Researcher: The target is a Rubritalea protein annotated as "polyketide cyclase / dehydrase and lipid transport", or possibly one domain of it: MCDFLLCVGGGKSRGLDSDVCVKTSVWLPANRQEVWPLLTDSRMEKSGCFCLGVPRPVACELTDDEGGVGMGRRCVSDRGEVLQRITTWMPGELLEFRMMKTNHAWKSCVESLEERFELKSENGGTRLTRVTKLKARGRCARMKACLMATGLKRVHLYVFKNWKHYFNEEREAA

The starting binder is a nanobody: QVQLQESGGGLVQAGGSLRLSCAASGSVIEYYPAGWYRQAPGKQREFVAISGRKTKSYAGSVKGRFTISRDNAKNTVYLQMNSLEPEDTAVYYCNVFFGTGRYWGQGTQVTVSA

Folding the sequences together gives this model.
Amino acid sequence: MCDFLLCVGGGKSRGLDSDVCVKTSVWLPANRQEVWPLLTDSRMEKSGCFCLGVPRPVACELTDDEGGVGMGRRCVSDRGEVLQRITTWMPGELLEFRMMKTNHAWKSCVESLEERFELKSENGGTRLTRVTKLKARGRCARMKACLMATGLKRVHLYVFKNWKHYFNEEREAA
Amino acid sequence: QVQLQESGGGLVQAGGSLRLSCAASGSVIEYYPAGWYRQAPGKQREFVAISGRKTKSYAGSVKGRFTISRDNAKNTVYLQMNSLEPEDTAVYYCNVFFGTGRYWGQGTQVTVSA
């Protein structure tokens, strides 16, 4: 479900740090060490309706043998992929990365895309916060930036719903 | 359906080593995170280690002594336990994240004598 407050942009993102900033938080009934691998080793199996060209996340993986600053991360969607470079690697605490390349149709409208995952212990589990900052190329209108913010929020919620379900379902193997 | 079979538990003296194995059916280990948890008598099940495809995490109490690894060809995840202490005595459970949930094996007993 999209968060319409993102279209008012927090008021100050234009021209200062980014054109769009989307922040989403979830509580997971797992400790930070259990959550950490999902940030770079995950698959999304639930189908969903993603309209207006918003890519549905499918999988994320490391492109190198291990994680770390300067190493690569790849996110695959139903519409393409994004190659990213890790800029902060603090296992169980903080993961930051920025887009390097993409074959998505929106590449011509996006100058930069930076993301952060922050993990904090909370109430016996983990508070996971995702921030995505997007700077649009100059020809993309403010209205396109709002649509991108809505799409980014949909992506955040979809991924977090998958991970929340992941930790809430316990089953005995045969 | 996911089938998990733990093995490698037993009795060992303090300072010793054991290697636990968890064999899974199908190609589950290759694509999904797998890990180890343990439960001592009268205590809640606690996290020990988890392995994604290229990342690993450990509980603080076992870091440096335990090593998780995987063999995708055998669809198996391992836990190498070194420098065992009596406090490591527990039933150890394999756990695989598959589809929309977590699957647990039946467990293998590890007993560390002083």
């Amino acid at each position: 479900m999209c968060d319409f407050l993102l279209c008012v942009g927090g008021g100050k993102s234009r021209g200062l740090d980014s054109d769009v900033c989307v922040k989403t938080s979830v509580w997971l009934p797992a400790n930070r060490q259990e959550v950490w691998p999902l940030l770079t080793d995950s698959r999304m199996e639930k189908s969903g309706c993603f309209c207006l060209g918003v890519p549905r996340p499918v999988a994320c993986e490391l492109t190198d043998d291990e994680g770390g600053v300067g190493m690569g991360r790849r996110c695959v969607s139903d519409r393409g992929e994004v190659l990213q470079r890790i800029t902060t690697w603090m296992p169980g605490e903080l993961l930051e990365f920025r887009m390097m390349k993409t074959n998505h149709a929106w590449k011509s409208c996006v100058e930069s895309l930076e993301e952060r995952f922050e993990l904090k212990s909370e109430n016996g589990g983990t508070r996971l916060t995702r921030v995505t900052k997007l700077k649009a190329r100059g020809r993309c209108a403010r209205m396109k930036a709002c649509l991108m913010a809505t799409g980014l929020k949909r992506v955040h919620l979809y991924v977090f719903k998958n991970w929340k379900h992941y930790f809430n379902e316990e089953r005995e193997a045969a | 359906q996911v089938q998990l079979q733990e093995s490698g538990g037993g009795l060992v003296q303090a300072g010793g080593s054991l290697r636990l194995s968890c064999a899974a059916s199908g190609s589950v280990i290759e694509y999904y995170p797998a890990g180890w948890y343990r439960q001592a008598p009268g205590k809640q099940r606690e996290f020990v280690a988890i392995s994604g495809r290229k990342t690993k995490s450990y509980a603080g109490s076992v870091k440096g002594r335990f090593t998780i690894s995987r063999d995708n060809a055998k669809n198996t995840v391992y836990l190498q336990m070194n420098s065992l202490e009596p406090e490591d005595t527990a039933v150890y459970y394999c756990n695989v994240f598959f589809g929309t949930g977590r699957y647990w094996g039946q467990g293998t007993q590890v007993t560390v004598s002083a």

Numbering runs sequentially along each chain, without an antibody scheme. Where do they meet?

Modeller: All the structures and binding changes here are computational predictions, not experimental observations. The nanobody's framework meets target Q33 and E34 on a helix, while its CDR1 and CDR2 loops reach target P37, D41, R43, E45 and the stretch around L62. CDR3 lies against target Y166 and F167, then joins the framework in making backbone hydrogen bonds to the target's tail.

Researcher: Call the best design so far the template. What does I50A, in CDR2, do?

Modeller: The modelled interaction gets much weaker. Binder I50 rests against target P37, and with alanine the nanobody cannot be placed reliably. Shortening the side chain probably removes nonpolar support that this template needs.

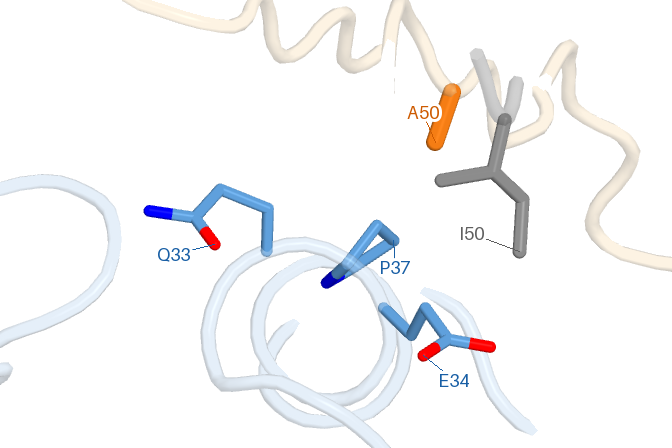
I50A near target Q33, E34 and P37, with the old side chain gray, the new one orange and target residues blue. Only one of the repeated predictions is pictured each time, with dashes for its possible hydrogen bonds; the text counts only contacts that most of the models share.

Researcher: And Y32N, in CDR1?

Modeller: It is predicted to diminish binding greatly. The tyrosine lies against target R43 and E45 and hydrogen-bonds to E45. The mutant has no dependable pose, perhaps because asparagine lacks the ring's reach and surface.

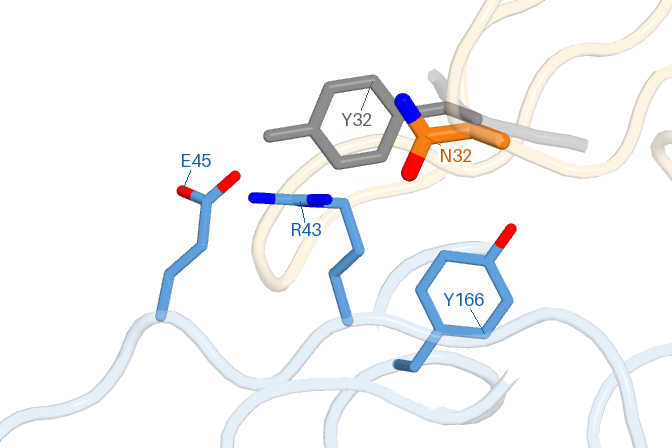
Y32N with target R43, E45 and Y166.

Researcher: What about G52K, in CDR2?

Modeller: Predicted binding is far weaker. The glycine only grazes target D41. Lysine might seem a natural partner for that acid, but no convincing complex emerges, so there may be too little room for it.

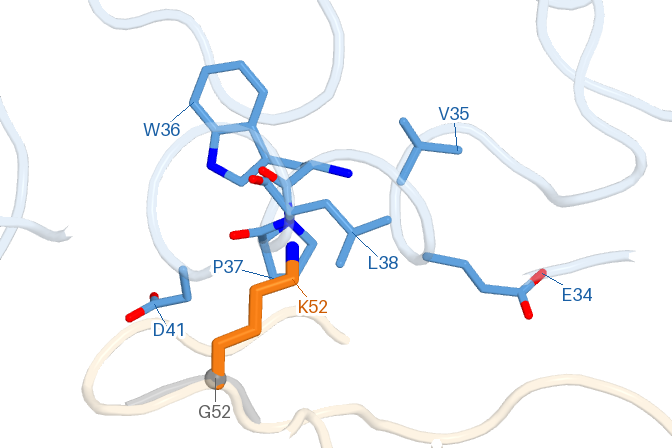
G52K laid onto the template's pose, near target P37, L38 and D41.

Researcher: How does T100N, in CDR3, fare?

Modeller: The modelled interaction is about unchanged, so the template stays. Threonine skims the target around H165. With asparagine, this position's backbone hydrogen-bonds to H165, but binder R102 loses its backbone bond to target E169, possibly an even trade.

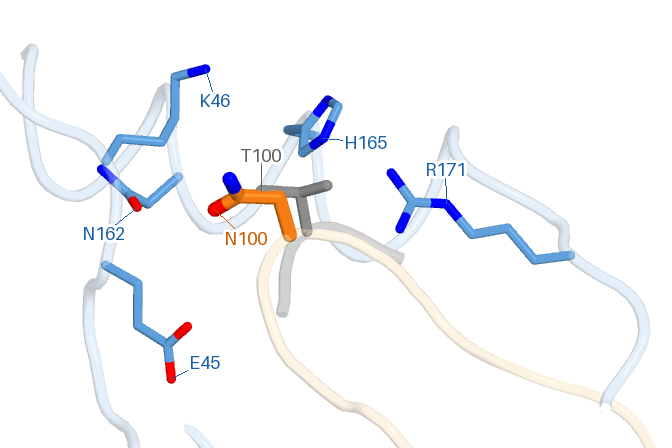
T100N with target E45, H165 and R171.

Researcher: And next door, G101R?

Modeller: Predicted binding holds about level, and the replacement is not kept. Glycine brushes target Y166 and E169, while arginine brushes E169 without forming a salt bridge. Binder R102 and W104 gain packing on the target's tail, but the nanobody's first residues lose their hold there.

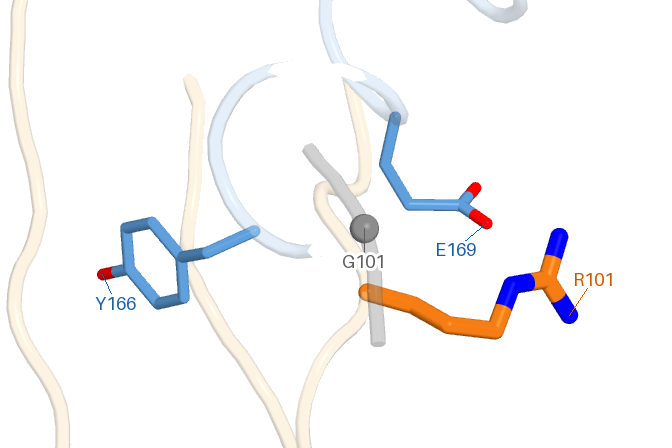
G101R with target Y166 and E169.

Researcher: What if P33Y, in CDR1, comes with T100N?

Modeller: The modelled interaction gets stronger, and this mutant becomes the template. Proline hardly reaches the target, whereas tyrosine packs against target L38, D41, S42 and Y166 and hydrogen-bonds to the backbone of D41 and S42. Binder N100 makes only glancing contact. Since T100N alone changes little, the tyrosine probably supplies the gain.

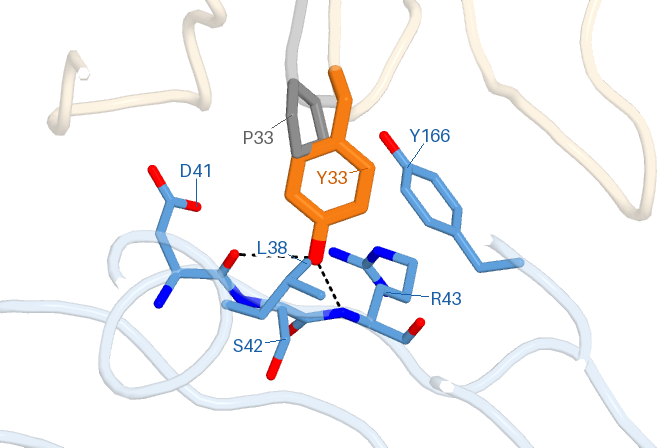
P33Y with target L38, D41, S42 and Y166.

Researcher: What does I50Y do on this template?

Modeller: It is predicted to diminish binding sharply. Isoleucine now only skirts target Q33, E34, P37 and Y166, yet enlarging it leaves no trustworthy pose. A second ring near binder Y33 may crowd the interface.

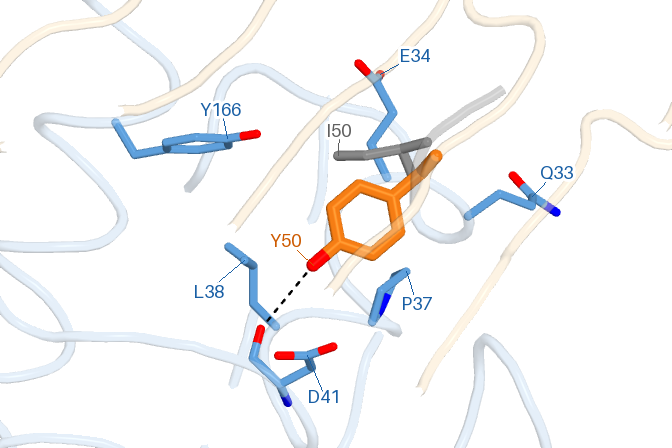
I50Y with target Q33, E34, P37 and Y166.

Researcher: How about S57Y in CDR2 with G99R in CDR3?

Modeller: The modelled interaction becomes much weaker. Binder S57 fits against target Q33 and P37 and hydrogen-bonds to the Q33 backbone, while binder G99 grazes target E45. The mutant's placement is uncertain. Added bulk could be responsible at either position, and the pair cannot tell us which.

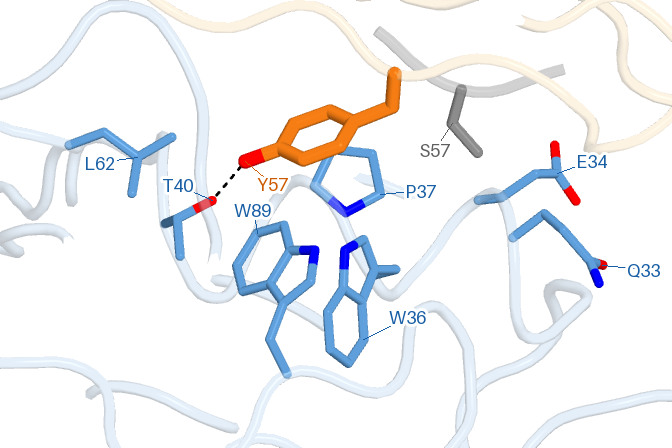
S57Y with target Q33, W36, P37 and W89.

Researcher: What happens with Y33N?

Modeller: Predicted binding falls steeply. Asparagine keeps a hydrogen bond to the backbone of target D41, but loses the bond to S42 and the ring's packing. A polar tip alone appears insufficient.

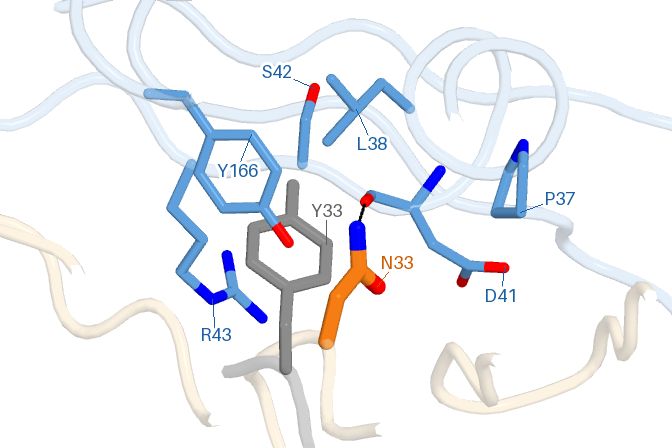
Y33N with target L38, D41, S42 and Y166.

Researcher: And R53H, in CDR2?

Modeller: That is predicted to boost binding, and it enters the template. Arginine forms a salt bridge with target E61 but sits near the similarly charged target R43. Histidine gives up the bridge and keeps the backbone hydrogen bond to target D41, while binder Y32 gains hydrogen bonds to target D41 and S42. Being smaller and mostly neutral, histidine plausibly relieves the repulsion.

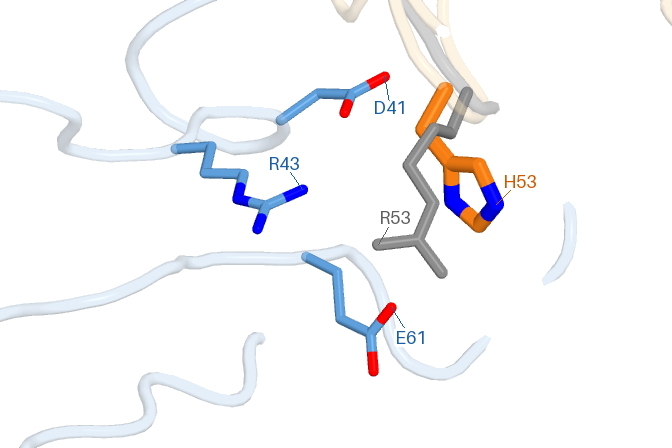
R53H with target D41, R43 and E61.

Researcher: With H53 in the binder, what does Y32N do?

Modeller: The modelled interaction gets weaker. Asparagine finds a hydrogen bond to target E45, but that apparently cannot replace tyrosine's bonds and its packing along target D41, S42 and R43.

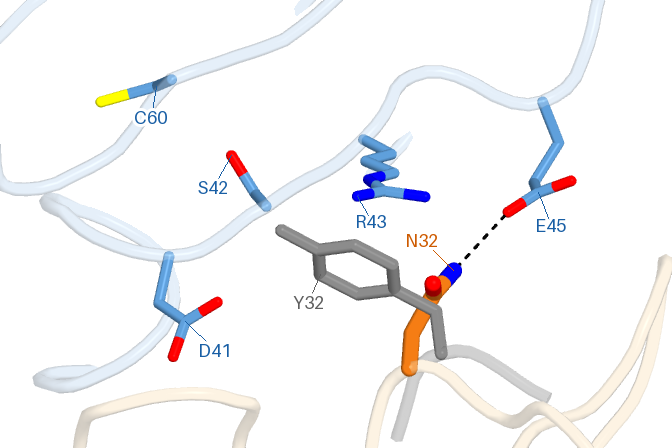
Y32N with target D41, S42, R43 and E45.

Researcher: What about Y33F?

Modeller: It is predicted to diminish binding greatly. Phenylalanine still packs against target L38 and Y166 but cannot hydrogen-bond to the D41 backbone. Binder Y32 also trades its bonds with target D41 and S42 for one with E45. The hydroxyl at binder position 33 seems to matter along with the ring.

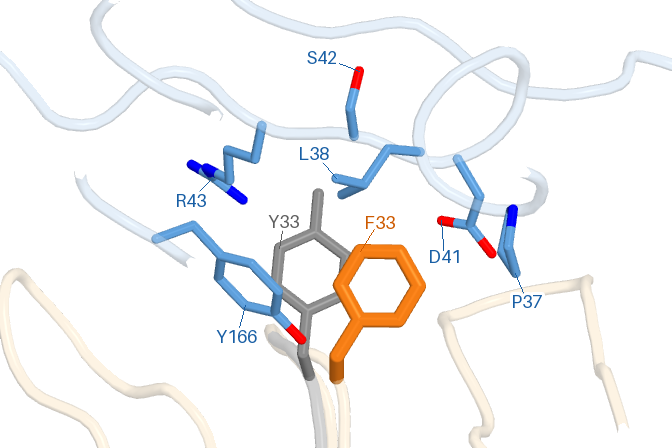
Y33F with target P37, L38, D41 and Y166.

Researcher: And Y32N together with Y33A?

Modeller: The modelled interaction gets far weaker, with no reliable arrangement of the chains. Both rings that cover the target around L38, S42 and R43 are gone, probably taking most of CDR1's grip with them, though their shares cannot be separated here.

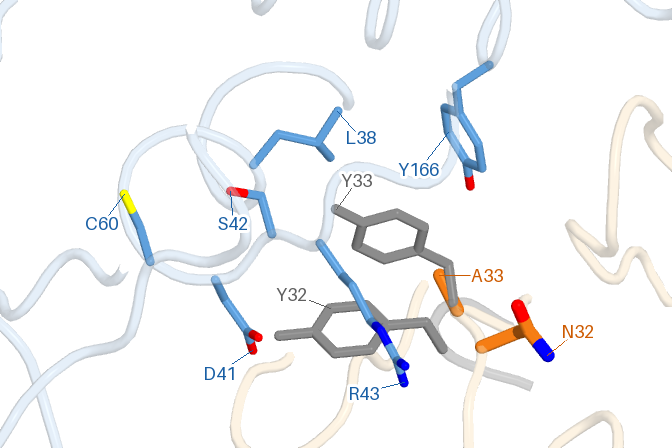
Y32N and Y33A laid onto the template's pose, near target L38, D41, S42 and R43.

Researcher: How do G52S and T55W, both in CDR2, fare?

Modeller: Together they make predicted binding much weaker. Serine gains packing and a hydrogen bond at target D41, which glycine scarcely reaches. Tryptophan exchanges threonine's bonds to D41 for packing against target W36, P37 and W89, and binder Y32 loses its bonds to target D41 and S42. These mixed changes don't clearly explain so large a drop or single out either replacement.

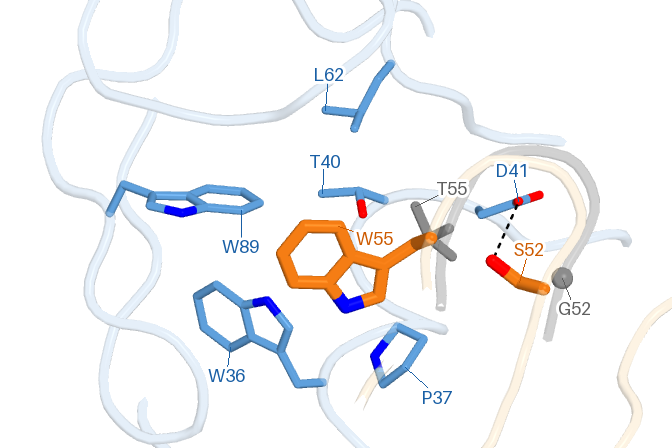
G52S and T55W with target W36, P37, D41 and W89.

Researcher: What does I50A do on the current template?

Modeller: Here the modelled interaction gets stronger, and the replacement is carried forward. Isoleucine touches the target only lightly, and alanine just brushes target P37. Binder Y33, however, now packs against target E34 and P37 and hydrogen-bonds to the E34 backbone, although binder Y32 loses its bonds to target D41 and S42. Alanine may make room for Y33, whereas the starting design's proline could not fill the space.

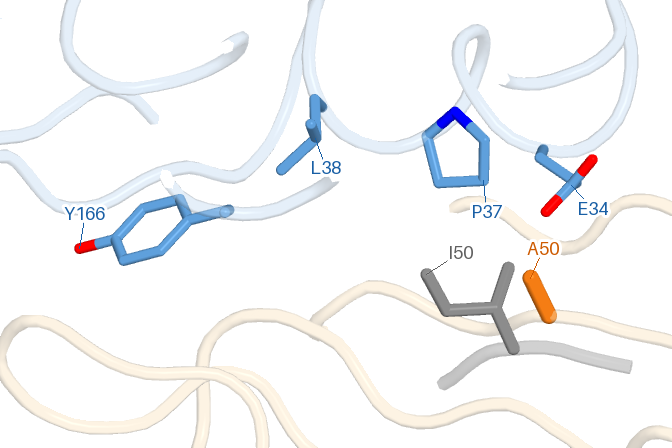
I50A with target E34, P37, L38 and Y166.

Researcher: And Y33P, restoring the starting residue?

Modeller: It is predicted to diminish binding severely. Without tyrosine's hydrogen bond and its packing against target E34, P37 and L38, no credible pose remains. That supports the idea that binder A50 depends on Y33.

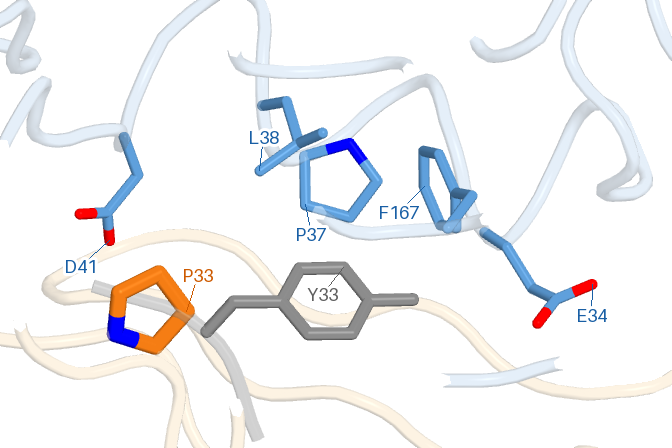
Y33P with target E34, P37 and L38.

Researcher: What about N100E, in CDR3?

Modeller: Predicted binding is much the same, so the template keeps asparagine. Glutamate adds packing against target K46 and retains the backbone hydrogen bond to target H165. A bond made through the backbone may explain this tolerance.

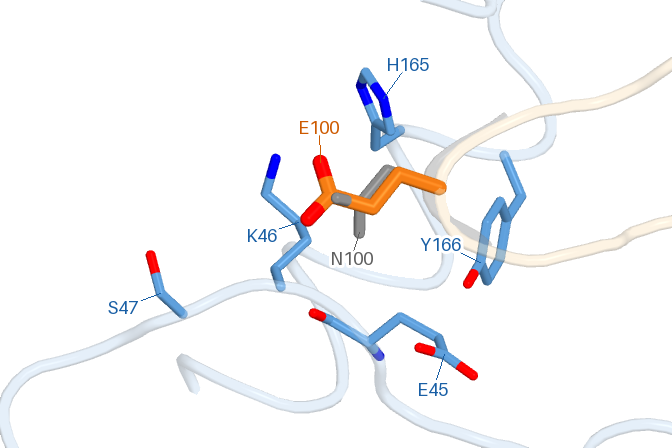
N100E with target E45, K46 and H165.

Researcher: And Y32N, now that the binder carries A50?

Modeller: The modelled interaction gets weaker. Tyrosine lies against target S42 and R43, while asparagine makes no lasting contact. Binder F97 also loses its packing against target L38, and binder G99 its backbone bond to target Y166. The ring seems useful even without a hydrogen bond.

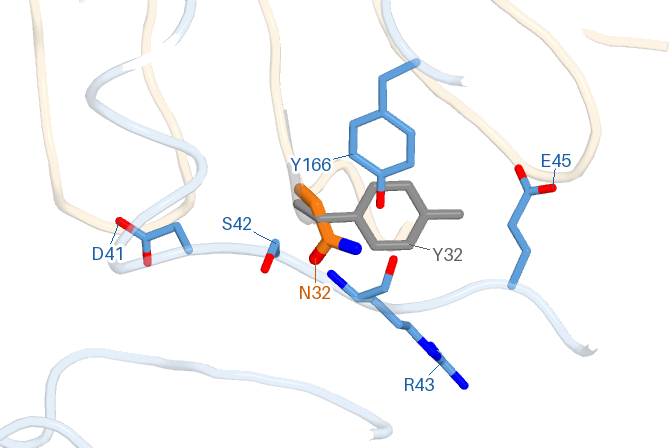
Y32N with target S42, R43 and Y166.

Researcher: Which design comes out best overall?

Modeller: The one carrying P33Y, I50A, R53H and T100N. Its predicted binding is far stronger than the starting design's, and its interface is modelled with confidence: QVQLQESGGGLVQAGGSLRLSCAASGSVIEYYYAGWYRQAPGKQREFVAASGHKTKSYAGSVKGRFTISRDNAKNTVYLQMNSLEPEDTAVYYCNVFFGNGRYWGQGTQVTVSA

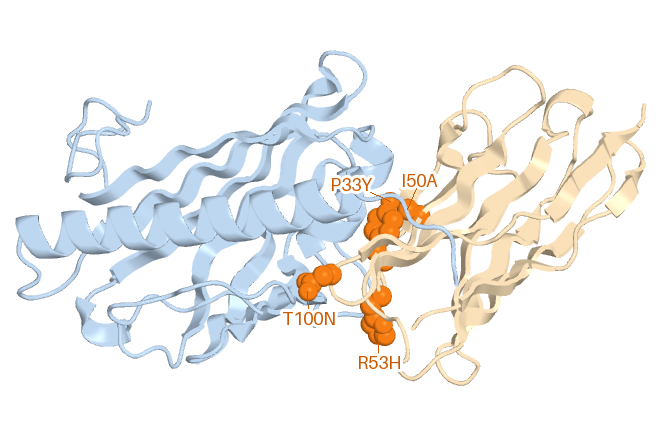
The final complex, with the target pale blue, the binder pale orange and side chains that differ from the start as orange spheres.

Researcher: So what does this target want from a binder?

Modeller: The predictions favor two CDR1 tyrosines. Binder Y32 lays its ring against target S42 and R43, and binder Y33 offers both ring and hydroxyl to the target helix carrying E34, P37 and L38. In CDR2, they favor histidine over arginine at 53, near target R43, and alanine at 50, apparently only alongside Y33.

Other contacts support the interface, though no mutant tests them individually. Binder Y37 and R102 meet target E34 with a hydrogen bond and a salt bridge, and binder K54 bonds to the backbone of target L62 and D64. The binder's small polar T55 and S57 fit against target P37, its aromatic F97 covers target L38, Y166 and F167, and its Y103 and W104 hold the target's tail.

The predictions argue against replacing either CDR1 tyrosine, against tyrosine at binder position 50 or lysine at 52, and against the pairs S57Y with G99R and G52S with T55W. The charges tried at binder positions 100 and 101 offer no clear predicted gain.